User: Here are two sequences. The target is an XRE-family helix-turn-helix (HTH) transcriptional regulator from Nocardioidaceae, possibly just one domain of it: MSRTDNAKTLAKAMGVRLRRRRKELGLSLSEVGRRSDVSPSYLTAVEAGTSTASLQVLARIAHALELTLGDFIAEQTVASVKAGRLDPKPGTHLVSSDTLQLKVAFANAEPDETGTCPLDVAGSSVVIVVRSGHLTVDVDDQTWQLEEGDSLHAQQPRQIRWRSGSSPSAFIWASAPPSIG
The starting binder is a minibinder of 68 residues: SPKDEVPAVDITKMYAEVKNANLKDSARILAKRMNEKGYRPKQKEIATEFLAKQLGMPELKEEVEKNQ

This is the structural model for those sequences.
Amino acid sequence: MSRTDNAKTLAKAMGVRLRRRRKELGLSLSEVGRRSDVSPSYLTAVEAGTSTASLQVLARIAHALELTLGDFIAEQTVASVKAGRLDPKPGTHLVSSDTLQLKVAFANAEPDETGTCPLDVAGSSVVIVVRSGHLTVDVDDQTWQLEEGDSLHAQQPRQIRWRSGSSPSAFIWASAPPSIG
Amino acid sequence: SPKDEVPAVDITKMYAEVKNANLKDSARILAKRMNEKGYRPKQKEIATEFLAKQLGMPELKEEVEKNQ
């Protein structure tokens, strides 16, 4: 994950937005500094994205620029896109971000391997898709045989257990809470 | 105290990660991020209180504490 790169990008975007607002109000760095009790040199660094303000300092700057701190923070959040690739290594690998309500995982199982659902099933709907191989799945005491290309959707299962066939199996898990929001 | 300050970029990133999550997922993610960043107890308090208001989740502090 490129978290360091994301922080630099965010700091620069925040600085650009603060400078734009200052210019909109016709204020000098000295005037904003006076209003916010922050040195003009520090403000220059914040606007350039080379220094990041603390939440507390940003609150003072936002106030000086007639911005609401909460709204400023919210407008910095943008849609993100993250491309990925299925991991061919054995085991289970999260595909989705761990911050989403929709969880997606990819599993590579050895022959005759057994396991349970790698996602939280409590109060959720769960989908299993078999990419390759053969999978026997027990959902709440009912048994299903899934071949390559088959899928199984379980609404609010209490327990899921699986077992791969005599050859390696690859399958995808997806889960999400009920759509009632 | 400067040691208790919370970087604004941290708050913005945490808000972005949890703004569409439910209470339990928000609390779990926030606890994880603050621990990764090595936040001092006061920093955790400041960040959590701000995010609780921002997200409209008054229960967030108690829920985060369950994940500590």
Where on the target does the binder sit, and how does it hold on?

Expert: It covers a largely greasy patch formed by the target's Leu10, Met14, Leu55, Leu58, Leu69 and Ile73, with polar and charged residues such as Arg3, Asn6, Gln76 and Asp98 around it. The binder's helix 1 lies along this patch, Phe50 on helix 3 packs against Leu55, Leu69 and Ile73, and the loop before helix 1 pairs backbone to backbone with Leu55. Structures and binding effects alike are computed; they are plausible, but nothing here has been measured.

User: Round one is T12V, in helix 1 of the binder. Thr12 packs on the target's Leu10, Ile73 and Gln76. What does the swap do?

Expert: Predicted affinity is higher, so V12 joins the template. Val12 keeps all three contacts and adds Met14. A likely reason is that a fully nonpolar side chain suits these mostly greasy neighbors better than threonine's hydroxyl.

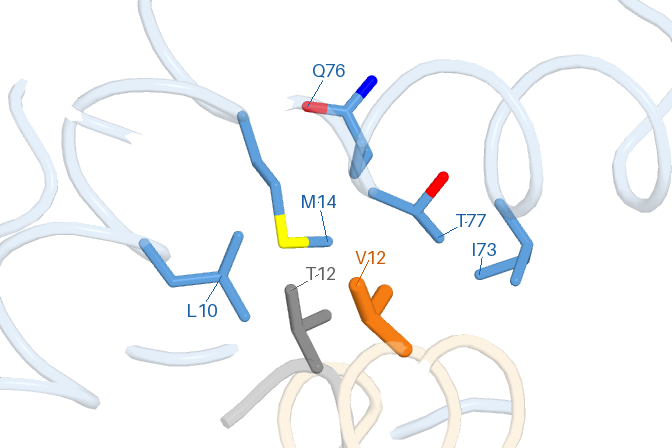
T12V, with the old side chain in gray, the new one in orange and target residues Leu10, Met14, Ile73, Gln76 and Thr77 in blue. Only one of the repeated predictions is pictured each time, with dashes for its possible hydrogen bonds; a bond that most other predictions lack is treated as absent in the text.

User: Next is K19P, in the loop after helix 1. Lys19 hydrogen-bonds to the target's Thr77. How does proline fare?

Expert: Predicted binding is reduced, and the template keeps Lys19. Pro19 has no steady contact with the target. Proline's side chain cannot hydrogen-bond, which probably accounts for the lost link to Thr77.

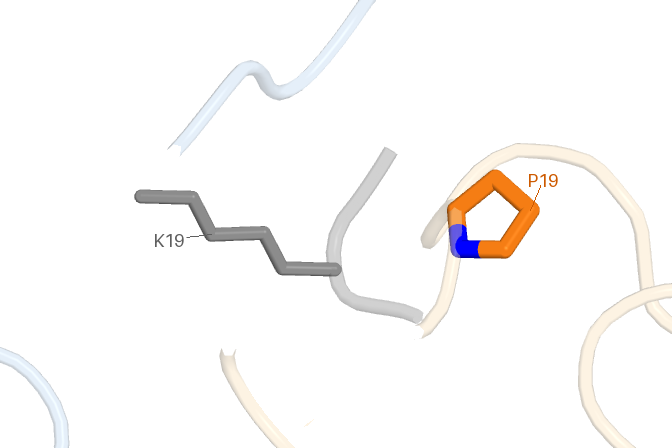
K19P, with the old binder laid onto the new pose and no target residue close enough to be drawn.

User: Now F50I, in helix 3. Can isoleucine stand in for the phenylalanine that packs on Leu55, Leu69 and Ile73?

Expert: The predicted effect is strongly negative, so Phe50 stays. Ile50 touches only Leu55. Elsewhere, Arg28 gains a salt bridge with the target's Asp98 and Val9 reaches Met14, while Glu5 loses its hydrogen bond to Ser54. Isoleucine is greasy too, so the smaller side chain, unable to span the same three residues, is the likelier problem.

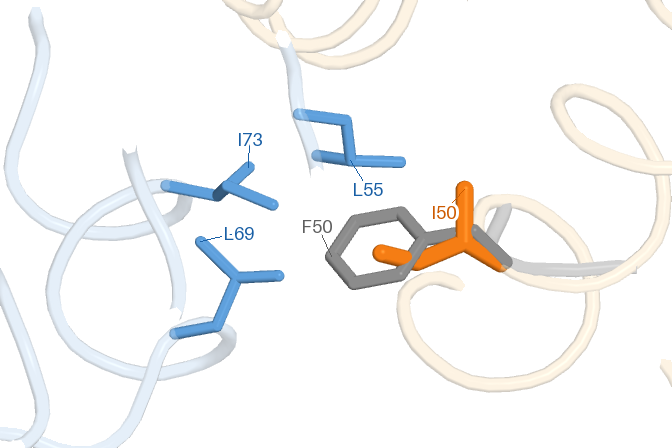
F50I, with the old binder laid onto the new pose and target residues Leu55, Leu69 and Ile73.

User: What about A8D? Ala8 opens helix 1, pairing through its backbone with the target's Ala53 and packing on Leu58.

Expert: Predicted affinity is much lower, and the swap is dropped. The model offers no trustworthy placement for this variant, so its contacts can't be read. A plausible cause is the negative charge that aspartate brings next to greasy Leu58.

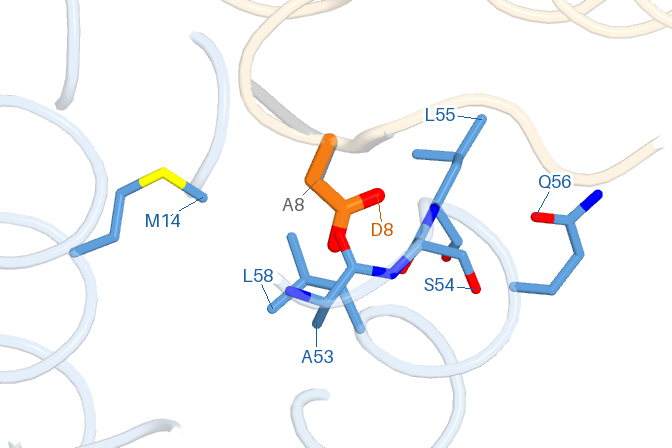
A8D, laid onto the earlier design's pose, with target residues Met14, Ala53, Ser54, Leu55, Gln56 and Leu58.

User: The following round makes two swaps at once, A8G and F50M. What happens?

Expert: Together they give reduced predicted binding, and neither is kept. Gly8 holds the backbone pairing with Ala53 but loses Leu58; Met50 holds Leu55 and Leu69 but loses Ile73. Both changes shed greasy contact, which may explain the drop, but the pair can't be split into separate effects.

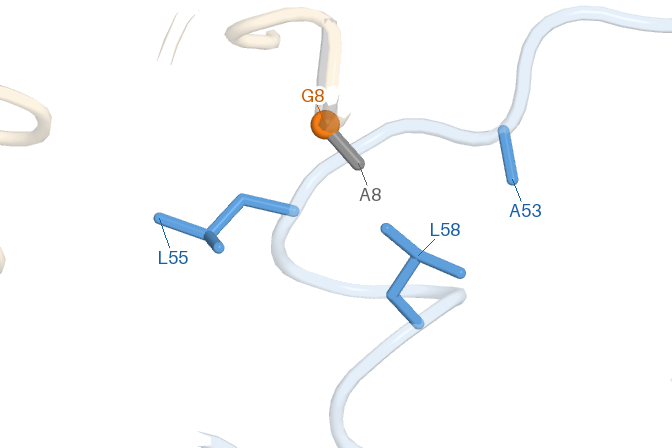
A8G, with the old binder laid onto the new pose and target residues Ala53, Leu55 and Leu58.

User: Back to position 12 with V12A. Does a smaller nonpolar side chain serve there?

Expert: Less well: predicted affinity is lower, and Val12 remains. Ala12 still meets Ile73 and Gln76 but no longer Leu10 or Met14. Alanine is probably too short to fill the space. Glu5's hydrogen bond to Ser54 and Ile11's contact with Ile73 also go.

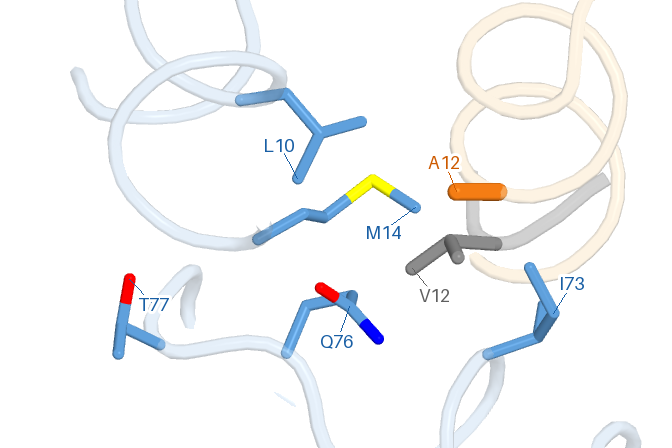
V12A, with target residues Leu10, Met14, Ile73, Gln76 and Thr77.

User: Then V12P, paired with I46V. Ile46, in helix 3, only grazes Leu55 and Gln56.

Expert: Predicted binding is greatly reduced, and the template is unchanged. The contacts don't show why: Pro12 touches the same four residues as Val12, and Val46 grazes the same two as Ile46. Proline fits poorly inside a helix, so strain in helix 1 is a reasonable suspect, though the swaps aren't tested apart.

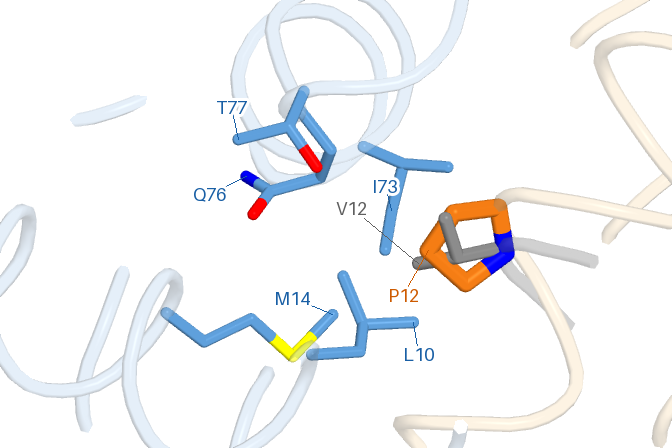
V12P, with target residues Leu10, Met14, Ile73, Gln76 and Thr77.

User: Another pair: K13Q in helix 1 and Q54L in helix 3. Lys13 packs on Leu10, while Gln54 packs on Gly70 and hydrogen-bonds to its backbone.

Expert: The predicted effect is positive, and both swaps enter the template. Gln13 trades Leu10 for a hydrogen bond to Asn6. Leu54 gives up its hydrogen bond but adds Ile73 to Gly70, a good match of greasy with greasy. Glu36 also forms a salt bridge with Arg3, while Ile11 loses Ile73. How much each swap contributes is unknown.

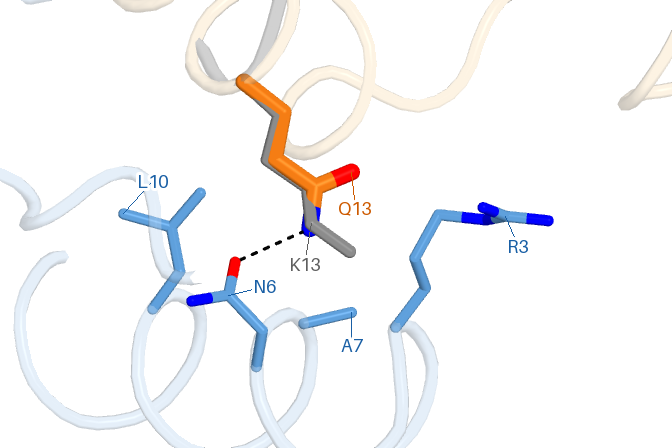
K13Q, with the old binder laid onto the new pose and target residues Arg3, Asn6, Ala7 and Leu10.

User: Position 50 again, this time F50L. Is leucine enough?

Expert: Predicted affinity falls a long way, so the phenylalanine stays. Leu50 keeps Leu55 but loses Leu69 and Ile73, as Ile50 did. Ile11 picks up Ile73, yet Glu36 loses its salt bridge with Arg3. Again, the ring's larger greasy surface seems to be what is missing.

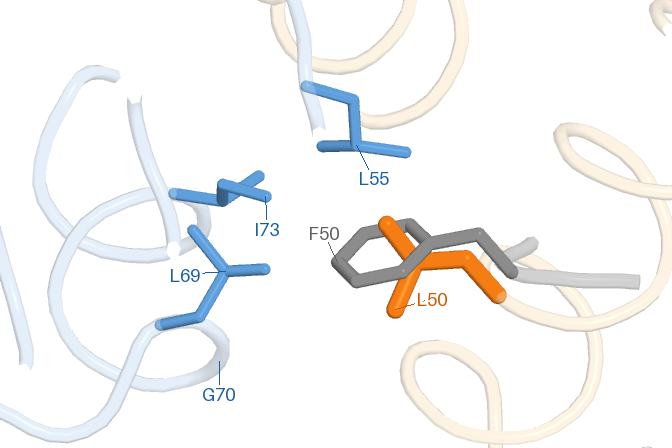
F50L, with target residues Leu55, Leu69, Gly70 and Ile73.

User: I11T comes next. Ile11, in helix 1, packs on Leu55.

Expert: Predicted binding is reduced, and Ile11 is retained. Thr11 still packs on Leu55, but it is more polar, probably a poorer partner for that leucine. The salt bridge between Glu36 and Arg3 is also lost.

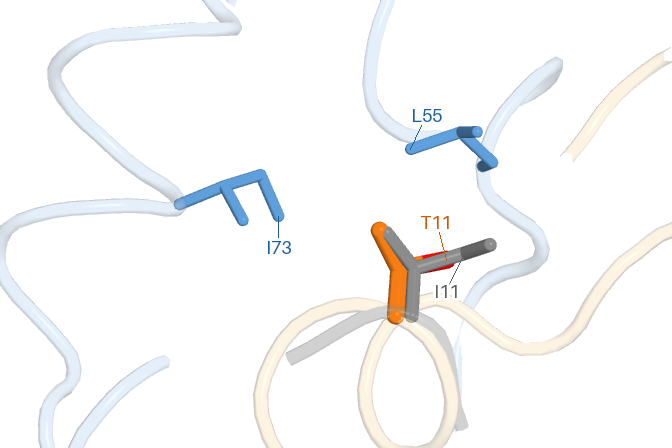
I11T, with target residues Leu55 and Ile73.

User: If alanine is small for position 12, what about V12F, made together with I46T?

Expert: The predicted effect is strongly negative, and neither swap is kept. The binder settles into a different pose: Phe12 meets Leu10 and Ile73 but not Met14 or Gln76, and Thr46 has no steady contact. Phenylalanine may be too bulky here, though I46T could share the blame.

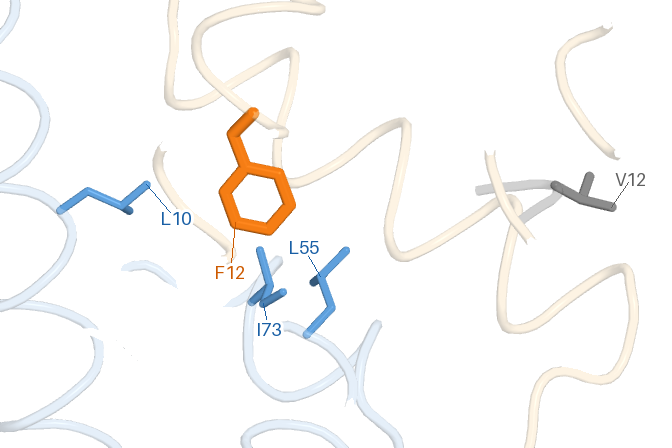
V12F, with the old binder laid onto the new pose and target residues Leu10, Leu55 and Ile73.

User: L54I swaps one greasy side chain for another of the same size, facing Gly70 and Ile73. Any difference?

Expert: Predicted binding is essentially unchanged, and the template keeps Leu54. Ile54 only grazes the two residues that Leu54 packs on, so the contacts alone would suggest a loss that the prediction doesn't show.

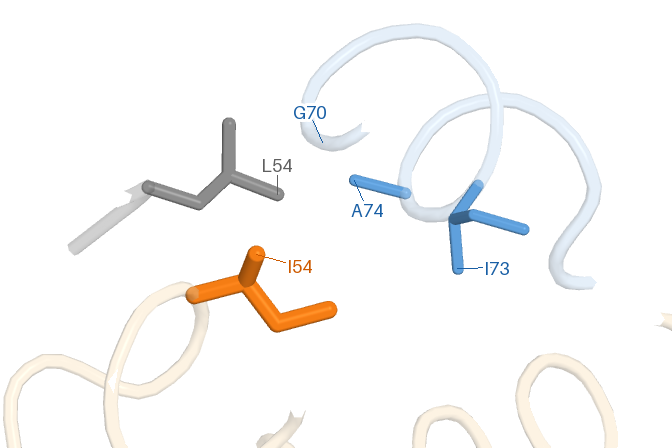
L54I, with target residues Gly70, Ile73 and Ala74.

User: In the loop before helix 1, V6S changes a residue that pairs with Leu55 through its backbone. Does the side chain matter?

Expert: It seems to, since predicted affinity is lower; Val6 stays. The backbone pairing survives, while Glu36 loses its salt bridge with Arg3. Serine is smaller and more polar, but the contacts don't make clear how that causes the drop.

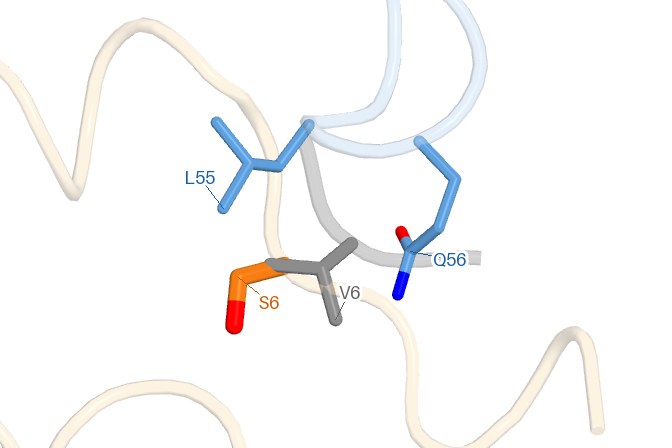
V6S, with target residues Leu55 and Gln56.

User: F50Q puts a polar side chain at position 50. What then?

Expert: Predicted binding is reduced, and Phe50 holds its place. Gln50 reaches Leu55 but not Leu69 or Ile73, although Ile11 gains Ile73. A polar amide is likely a weak substitute for an aromatic ring among greasy residues.

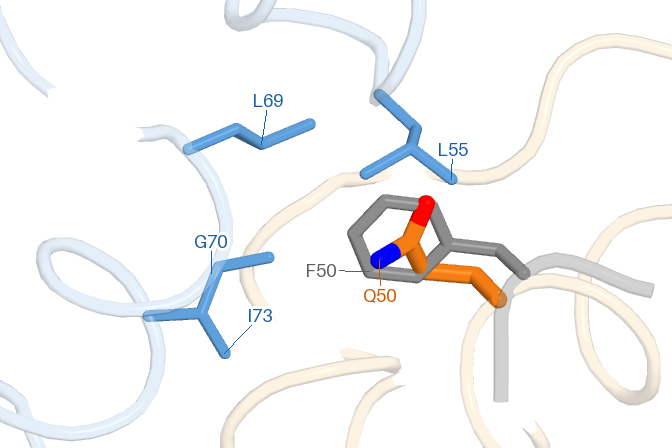
F50Q, with target residues Leu55, Leu69, Gly70 and Ile73.

User: Now I11Y, which makes position 11 larger and aromatic.

Expert: Predicted affinity is far lower, so the swap is not adopted. Tyr11 packs on Leu55 and also gains Ile73, so more contact does not mean a better prediction here. Its bulk may fit badly, and the binder's Lys37 ends up near Arg3, placing two positive charges together.

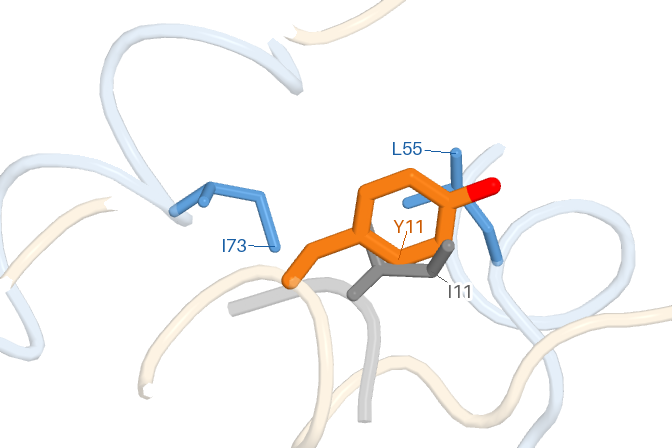
I11Y, with target residues Leu55 and Ile73.

User: Two residues at the edge change next: D4A and R28L. Asp4 grazes Gln56, and Arg28 grazes Asp98.

Expert: There is no real change in predicted binding, and the template stands. Both new side chains lack steady contact with the target. The old ones had little to lose, which fits the flat result.

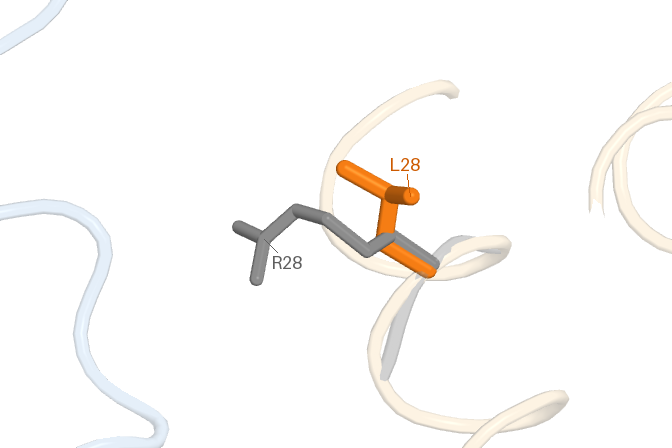
R28L, with the old binder laid onto the new pose and no target residue close enough to be drawn.

User: E17D keeps the negative charge but shortens the side chain. Glu17, in helix 1, grazes Thr99. Does the shortening matter?

Expert: Yes, predicted binding is improved, and D17 enters the template. Asp17 forms a salt bridge with Arg3, and Gln13 now packs on Arg3 too. Glu36 gives up its own bridge to that arginine, so the opposite charge is supplied from a new position, apparently a better one.

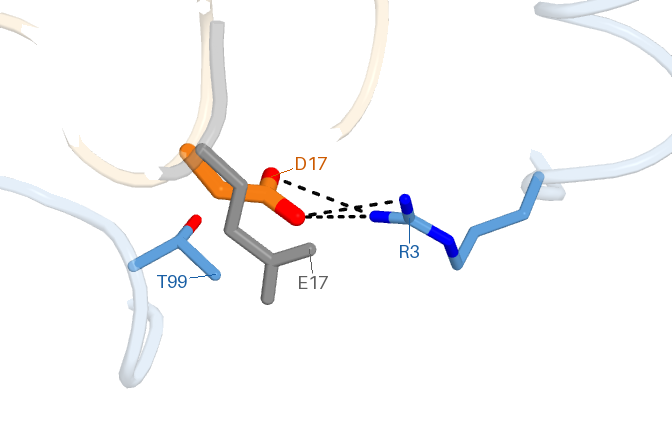
E17D, with target residues Arg3 and Thr99.

User: And V9M? Val9, in helix 1, packs on Ala11 and Thr52.

Expert: The predicted effect is strongly negative, and Val9 stays. Met9 gains Leu10 and Met14 but loses Thr52. Around it, Val12 loses Met14, and Gln13 loses both its hydrogen bond to Arg3's backbone and its packing on Ala7. The longer side chain probably crowds its neighbors.

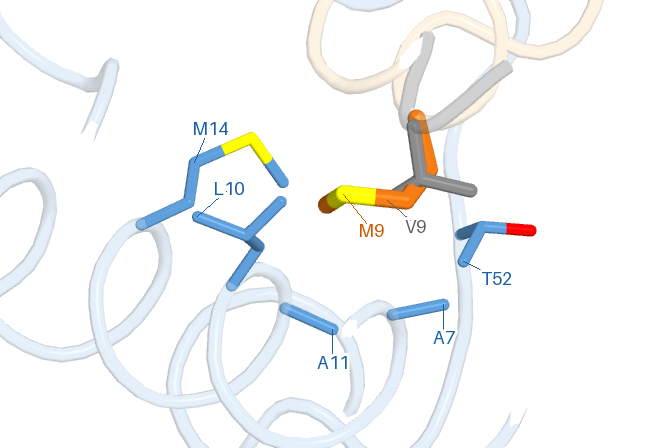
V9M, with target residues Ala7, Leu10, Ala11, Met14 and Thr52.

User: So which design ends up best?

Expert: The template after E17D, which carries T12V, K13Q, Q54L and E17D. Its predicted affinity is far higher than the starting design's. The sequence is: SPKDEVPAVDIVQMYADVKNANLKDSARILAKRMNEKGYRPKQKEIATEFLAKLLGMPELKEEVEKNQ

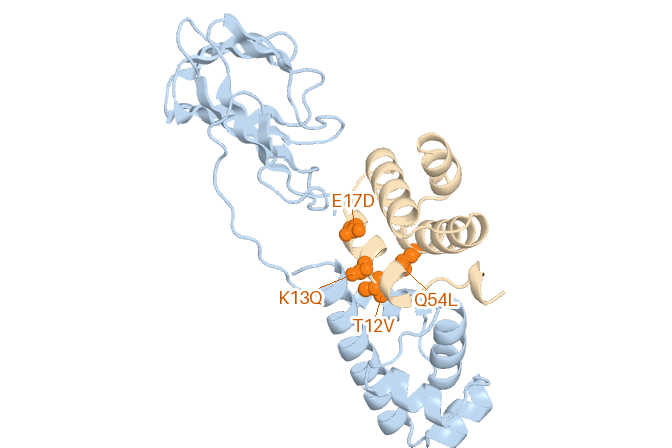
The whole final complex, with the target in pale blue, the binder in pale orange and the side chains that differ from the start as orange spheres.

User: What does this target want from a binder, then?

Expert: The predictions favor a greasy core of well-sized side chains. Position 50 wants phenylalanine: isoleucine, leucine and glutamine all score lower in prediction, as does methionine when paired with A8G. Position 12 favors valine over threonine or alanine; proline and phenylalanine also do badly, though each was tried alongside a change at Ile46. Isoleucine suits position 11 better than threonine or tyrosine, and valine suits position 9 better than methionine. At position 54, leucine and isoleucine look interchangeable.

Where helix 1 begins, keep alanine at position 8 and avoid a charge there. Keep Val6 just before it, even though its visible contacts are through the backbone. Toward Arg3, an aspartate at position 17 is favored. Gln13 accompanies it well, but its own share of the gain is unproven because it arrived with Q54L. Lys19 is favored over proline, though that was tested only early on. Above all, avoid trading fit for bulk: Tyr11 and Met9 both gain greasy contacts, yet predicted binding drops sharply.